# Shaping a minibinder against plant ATG12

ATG12 is a ubiquitin-like protein of the autophagy pathway. The sequence used here comes from flowering plants (Mesangiospermae) and may cover only one domain. The binding site spans strands of the target, a neighboring helix and a loop, and mixes hydrophobic side chains with basic ones.

Target sequence: MAAKSPNSARKVVVHLRATGDAPILKQAKFKILGTDKFAKVIDFLRRQLHRDTLFVYVNSAFSPNPDESVIDLYDNFGFDGKLVVNYACSMAWG

Starting minibinder, 63 residues: SSMRKFLLRERIRILKEQEEEILFIIFKFQIDGGVPQEIIEKLQKEYQKLDKMTQETKRELNQ

Here is the predicted structure of the unmutated complex.
Amino acid sequence: MAAKSPNSARKVVVHLRATGDAPILKQAKFKILGTDKFAKVIDFLRRQLHRDTLFVYVNSAFSPNPDESVIDLYDNFGFDGKLVVNYACSMAWG
Amino acid sequence: SSMRKFLLRERIRILKEQEEEILFIIFKFQIDGGVPQEIIEKLQKEYQKLDKMTQETKRELNQ
Repeated sequence: MAAKSPNSARKVVVHLRATGDAPILKQAKFKILGTDKFAKVIDFLRRQLHRDTLFVYVNSAFSPNPDESVIDLYDNFGFDGKLVVNYACSMAWG
Repeated sequence: SSMRKFLLRERIRILKEQEEEILFIIFKFQIDGGVPQEIIEKLQKEYQKLDKMTQETKRELNQ
């Protein structure tokens, strides 16, 4: 049974942004439960990209722990109900 | 009027709830797999339609 309450069912829109050489997704926005772990975002990206190397970060370079809840990430890095998550398939070091 | 702006804000709220519910369903279908791509594409088109309506209503509110 899904939680029923305006305030107990916190959900977060995640906006996936391609960086570097990563492919642009056809559908880059998704909504997930705030209690979901960041690992779900990583798992989704792996399935869509079929790449062995994946770097996922917020802001300029912070890579969240996969066990962190999406709502905690939103509270720290989100804006207007949306969490922007950058992904890359390689890191440029120069 | 203040009533007009109230009704436009409520319309935006309702539209955003609907489009975000579609975003939730799309994510679940893509994570779970086994849903035909044509169903996912139909949902994506519905999301785009609702998002357009939301943006149009936001523009009206700001007039």

All structures and binding effects described here are model predictions, and experiments might show otherwise.

In the starting design, binder helix 1 lays E20, L23 and F24 along the target's strands. Binder F27 reaches both a strand and the target's helix, while binder Q30 and I31 meet that helix. From helix 2, binder Q44 rests against Q27 in the target's loop. Each round alters the best design so far, called the reference, and is compared with it.

## Helix 1 across the target's helix and strands

Round 1 applies I26Y/I31D, and the variant ranks lower than the start. In the reference, binder I26 only grazes target Q27 and F30, while binder I31 lies against target F44 and makes a backbone hydrogen bond to target R47. The variant cannot be placed reliably. A carboxylate beside an aromatic ring may be costly, but this round cannot separate the two swaps.

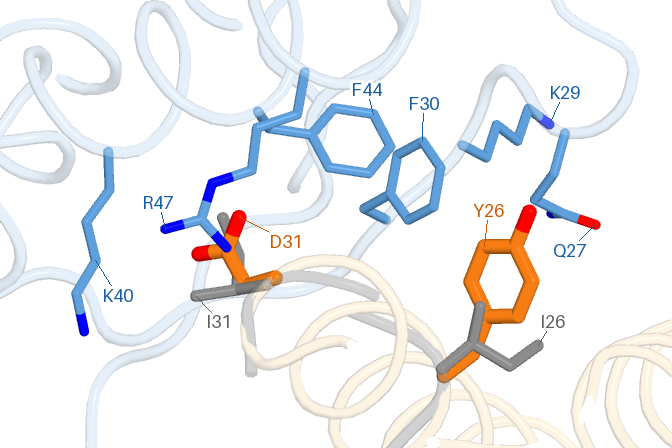
I26Y/I31D laid onto the earlier pose near target Q27, F30, F44 and R47, with old side chains gray, new ones orange and target residues blue. Each close-up shows one of several predicted models, with close polar atoms joined by dashes; a bond that most other predictions lack is treated as absent in the text.

Round 2 makes the swap I31M, and the modelled interaction gets stronger. Methionine keeps the contact with target F44 and the backbone hydrogen bond to R47, and adds packing against target D43 and R47. Its longer, flexible chain probably follows the helix surface better than branched isoleucine does. M31 is carried forward.

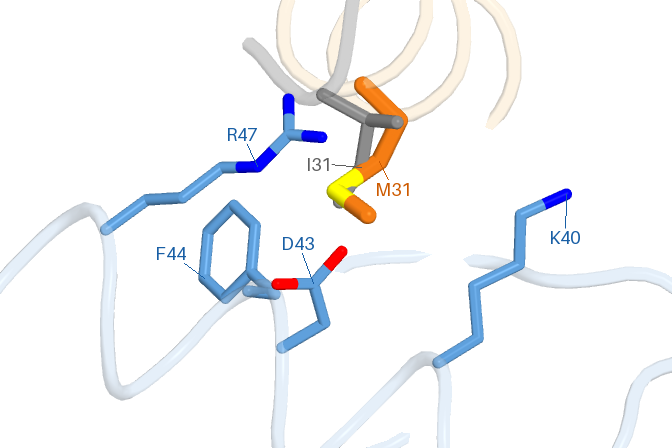
I31M beside target K40, D43, F44 and R47.

In round 3, L23D is computed to be highly unfavorable. The leucine sits against target K29 and F30, and the model finds no dependable pose with aspartate. Replacing that nonpolar contact with a short, charged group that prefers water is a likely cause. The reference keeps L23.

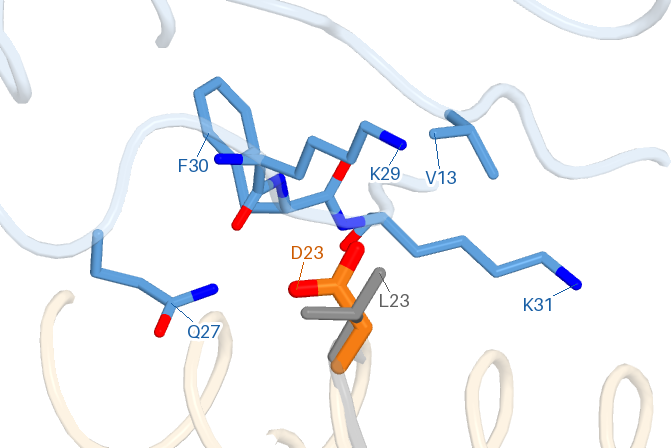
L23D laid onto the earlier pose near target K29, F30 and K31.

Round 4 tries M31G, which comes out behind in the prediction. Glycine merely brushes target R47, giving up the packing along the target's helix and the backbone hydrogen bond. Binder I26 settles against target Q27, apparently without making up for the missing side chain, and M31 stays.

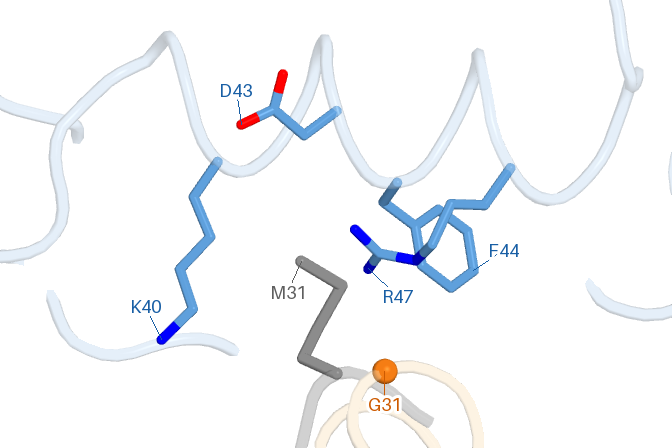
M31G with target D43, F44 and R47.

## Both binder helices and the target's strand lysines

With Y47E in round 5, the modelled interaction gets much stronger. The tyrosine on binder helix 2 scarcely reaches target Q27 and K29, whereas glutamate forms a salt bridge with K29. Binder E19 and D51 also gain salt bridges to that lysine, and binder Q44 gains a hydrogen bond to target Q27. The swap seems to replace a poorly engaged ring with part of an acidic cluster around a positive charge. E47 joins M31 in the reference.

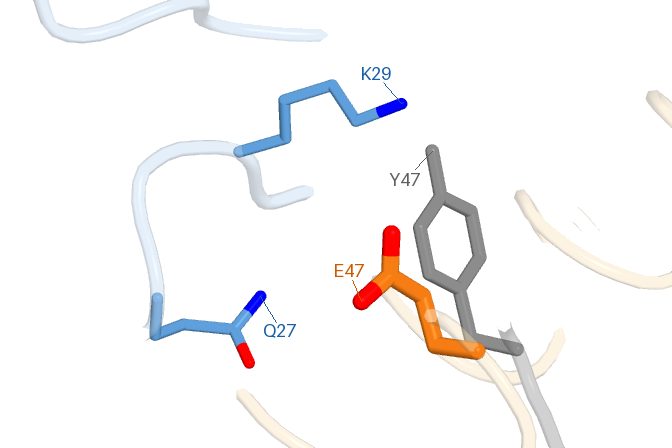
Y47E next to target Q27 and K29.

Round 6 introduces L23Y and ranks far lower. Leucine's packing against target K29 and F30 gives way to an uncertain pose. The spot may suit the shape of leucine better than a flat ring with a polar tip, and the swap is dropped.

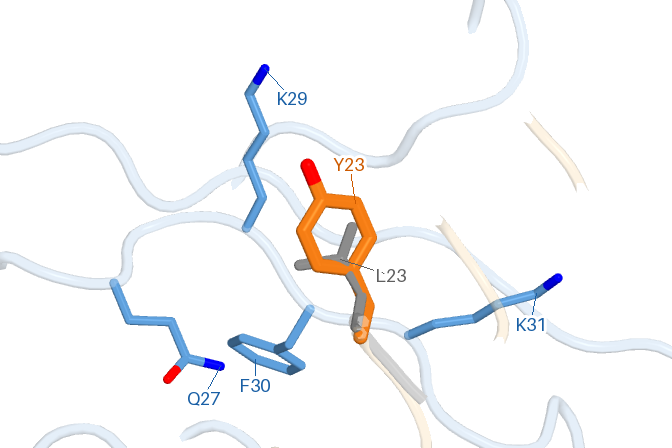
L23Y near target Q27, K29, F30 and K31.

F24L, in round 7, is inferior by the score. In the reference, binder F24 covers target K11, K31, I32 and L33, but leucine reaches only the lysines. Hydrophobic character alone appears insufficient without the breadth of the ring, so F24 remains.

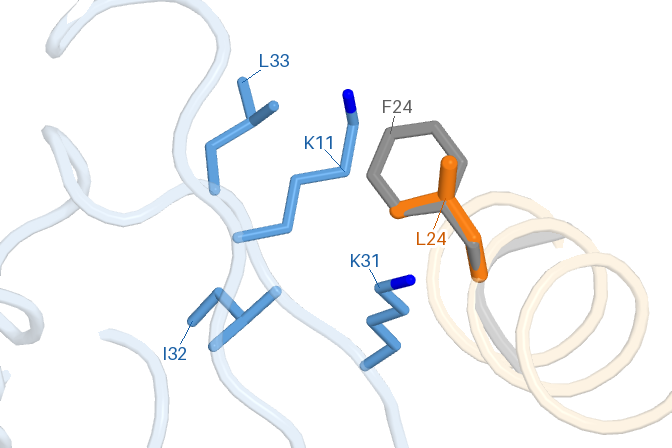
F24L among target K11, K31, I32 and L33.

Round 8 tests T54I, and the prediction is essentially unchanged. Neither residue at this helix 2 position holds a steady contact with the target. Binder Q30 loses its packing against target F44 at no evident cost. The swap is not kept.

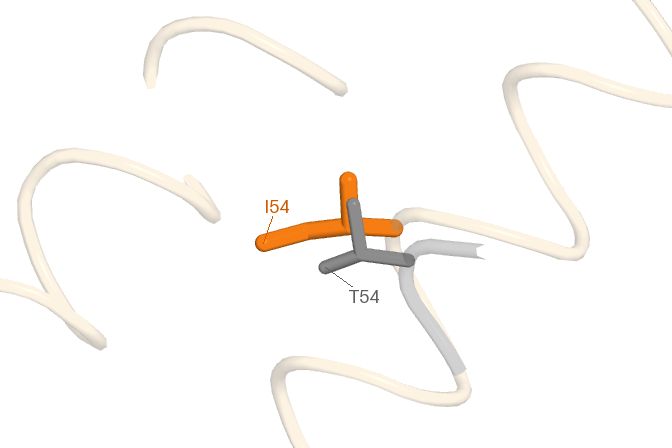
T54I, with no target residue close enough to be drawn.

## The middle of helix 1 and the surface around target F30

Round 9 applies I26Y alone, and it comes out ahead in the prediction. Where isoleucine only skims target Q27, tyrosine lies against target Q27, F30 and F44. Binder L23 also gains a hydrogen bond between its backbone and that of target K31, and binder Q44 packs against target Q27. The benefit could come from the ring or from a subtly different seating of the binder. Y26 enters the reference. This points to I31D as the liability in round 1, although the background has since changed.

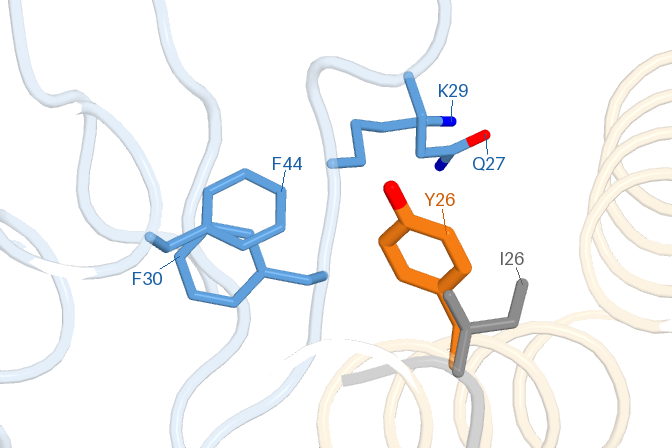
I26Y with target Q27, K29, F30 and F44.

In round 10, F27E makes the modelled interaction much weaker. Binder F27 nestles among target F30, I32, K40 and F44, between strand and helix, and the glutamate variant has no trustworthy placement. A charge is probably poorly tolerated in this largely nonpolar patch, even with a lysine nearby. F27 is retained.

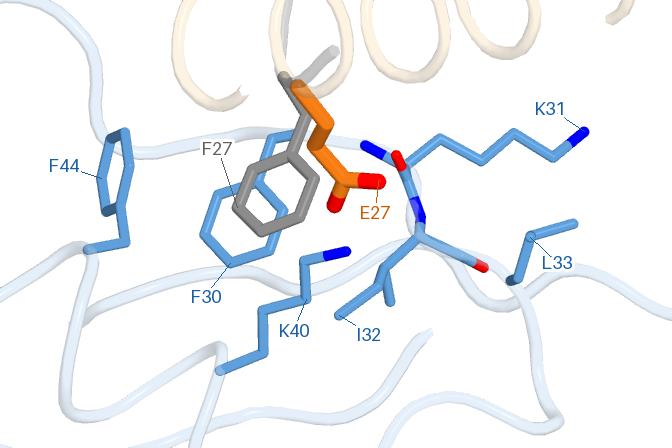
F27E laid onto the earlier pose among target F30, I32, K40 and F44.

Round 11 combines L23W/Y26Q and ranks lower. Tryptophan still meets target K29 and F30 and reaches V13, but loses the packing and backbone hydrogen bond with target K31. Glutamine keeps only a faint touch on target Q27. Binder E21 gains a salt bridge to target K31, while binder E19 and E47 lose theirs to K29, and binder Q44 loses its packing against target Q27. The interface seems to shift as a whole. Neither swap can be blamed alone, and neither is kept.

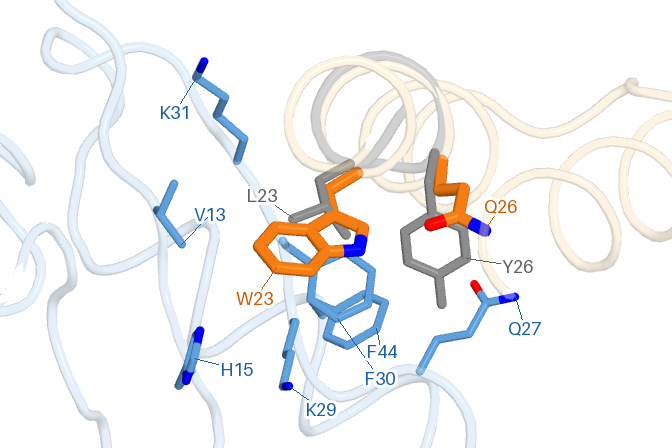
L23W/Y26Q near target V13, Q27, K29, F30, K31 and F44.

Y26H, in round 12, is computed to be unfavorable. Histidine holds on to target Q27 but not F30 or F44, and the salt bridge from binder E47 to target K29 disappears. The smaller, more polar ring may be a poorer neighbor for the target's phenylalanines. The reference stands.

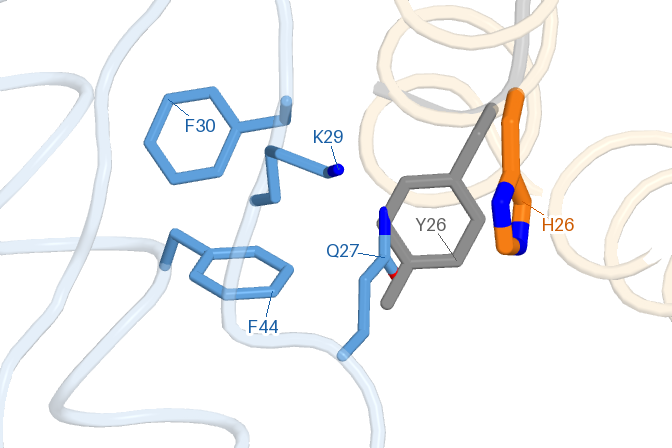
Y26H beside target Q27, F30 and F44.

Round 13 tries Y26L, which ranks about level with the reference. Leucine makes only glancing contact with target Q27. Binder Q30 gains a hydrogen bond to that residue, while binder Q44 stops packing against it. The contacts do not readily explain the tie, which suggests that tyrosine's aromatic packing is not indispensable. Y26 stays.

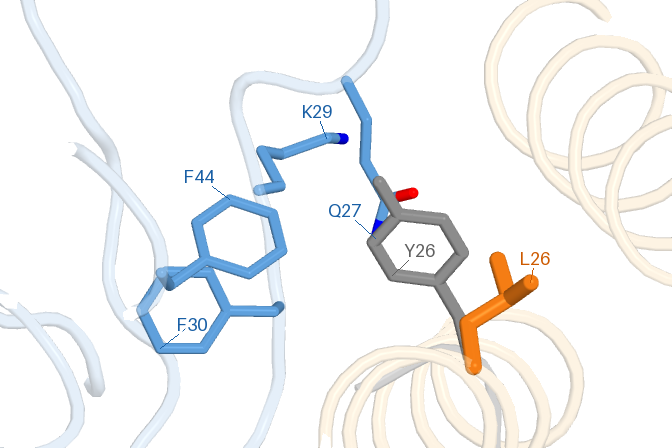
Y26L beside target Q27, K29, F30 and F44.

## The strand-facing side of helix 1

Round 14 brings F24Q, and the variant is far inferior by the score. Glutamine still lies against target K11 and K31 and adds a hydrogen bond to K11, but it loses target I32 and L33. Leucine loses the same contacts at a smaller cost, suggesting that polarity carries a further penalty that the hydrogen bond does not repay. The swap is discarded.

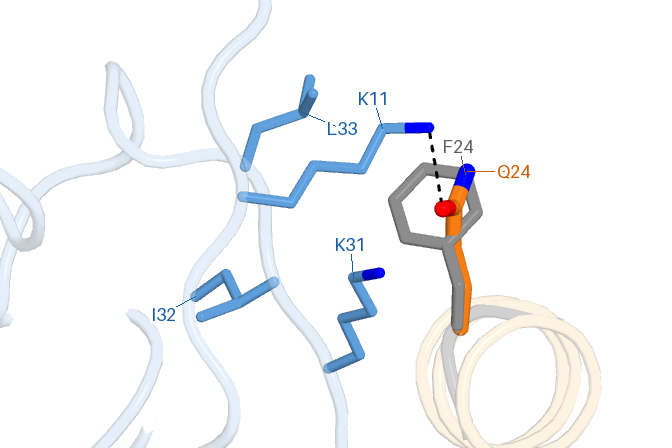
F24Q with target K11, K31, I32 and L33.

In round 15, E20W/F27L falls far behind in the prediction. In the reference, binder E20 packs against target V13 and K31 and pairs with the charge of K31, while binder F27 fills the space between strand and helix. The variant's pose is unresolved. Losing the salt bridge, adding bulk and shrinking the hydrophobic anchor could each contribute, and neither swap is adopted.

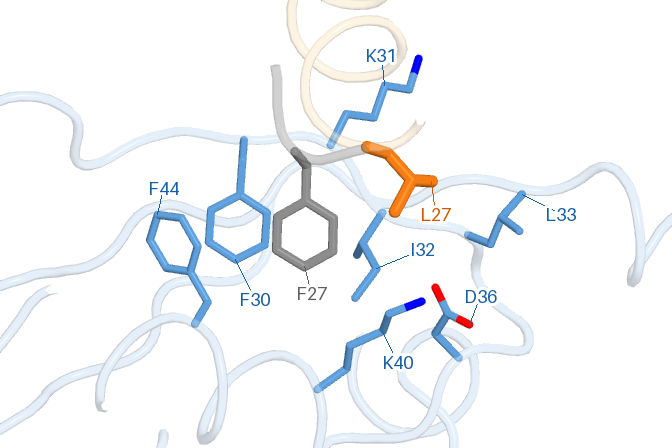
F27L laid onto the earlier pose near target F30, I32, K40 and F44.

Round 16 pairs L23Y/E47Q, and the modelled interaction gets much weaker. Binder L23 had engaged target K29, F30 and K31, and binder E47 had formed a salt bridge with K29 that neutral glutamine cannot make. No reliable pose emerges, and the reference holds. Since L23Y alone is already very damaging in the prediction, the share of E47Q is unknown.

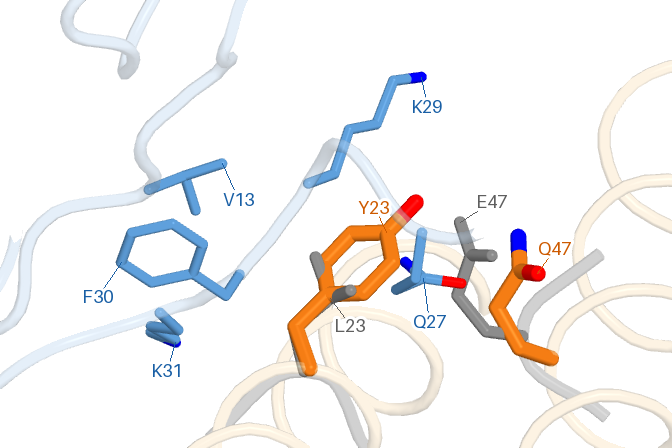
L23Y/E47Q near target Q27, K29, F30 and K31.

L23V, in round 17, ranks far lower. Valine still touches target K29 and F30 but loses both the packing and the backbone hydrogen bond with K31. Binder E20 no longer packs against target K31, binder Y26 leaves target F30, and binder E47 loses its salt bridge. Leucine's length and branching appear to help seat the surrounding interface, and L23 is kept.

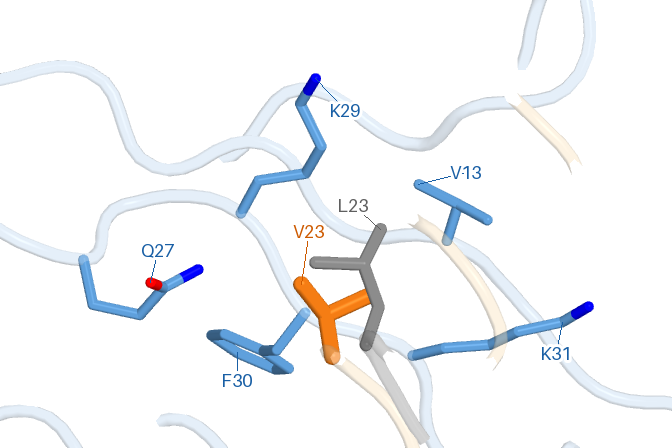
L23V with target V13, K29, F30 and K31.

## The flanks at target F44 and Q27

Round 18 applies Q30M/E47D, and the variant is superior by the score. Methionine packs against target F44 as glutamine did, though without the backbone hydrogen bond to target R47. Aspartate preserves the salt bridge to target K29 and adds a hydrogen bond to target Q27. Elsewhere, binder F24 loses contact with target I32. A less polar partner for the aromatic ring and a shorter acid that engages the loop are both plausible benefits, but neither is isolated. Both swaps are carried forward.

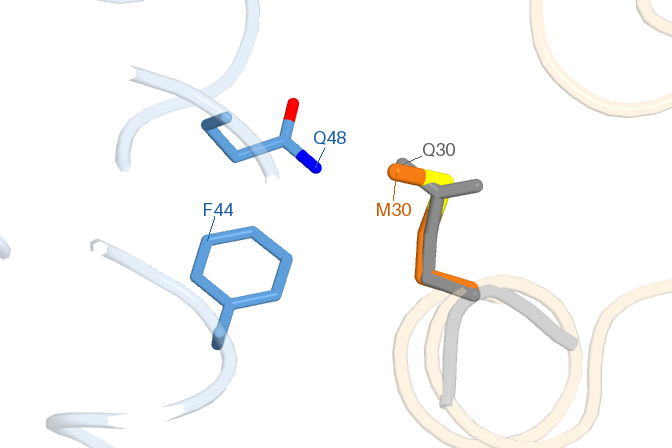
Q30M beside target F44 and Q48.

## The interface as a whole

The best design overall carries I26Y/Q30M/I31M/Y47D. It ranks far higher than the start, and its interface is predicted with confidence.

Final sequence: SSMRKFLLRERIRILKEQEEEILFIYFKFMMDGGVPQEIIEKLQKEDQKLDKMTQETKRELNQ

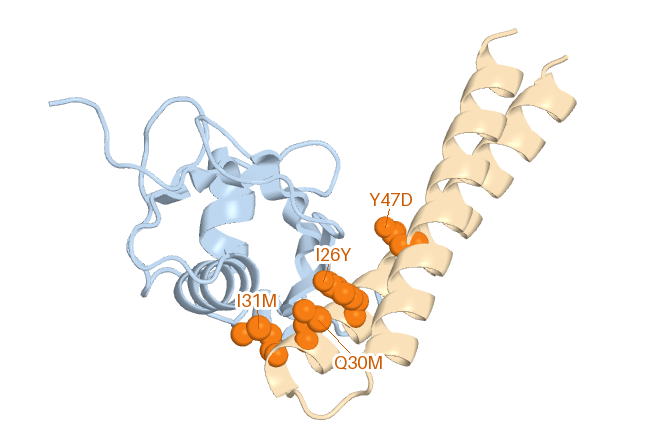
The whole final complex, with the target pale blue, the binder pale orange and side chains that differ from the start as orange spheres.

The predictions favor a hydrophobic face on binder helix 1, built on leucine at 23 against the target's strand, phenylalanine at 24 reaching target L33, and phenylalanine at 27 between target F30 and F44. Tyrosine or leucine suits binder position 26. Methionine at binder position 31 extends the contact along the target's helix, and methionine at 30 is favored at least in company with binder D47.

Around this face, the predictions favor acids that meet the target's lysines: binder E20 for target K31, and a glutamate or aspartate at binder position 47, supported by E19 and D51, for target K29. They disfavor acids at binder positions 23 and 27, and probably 31, as well as glycine at 31, histidine at 26, and smaller or polar replacements at 24. At binder position 23, even a related hydrophobic residue such as valine is computed to be a poor substitute for leucine.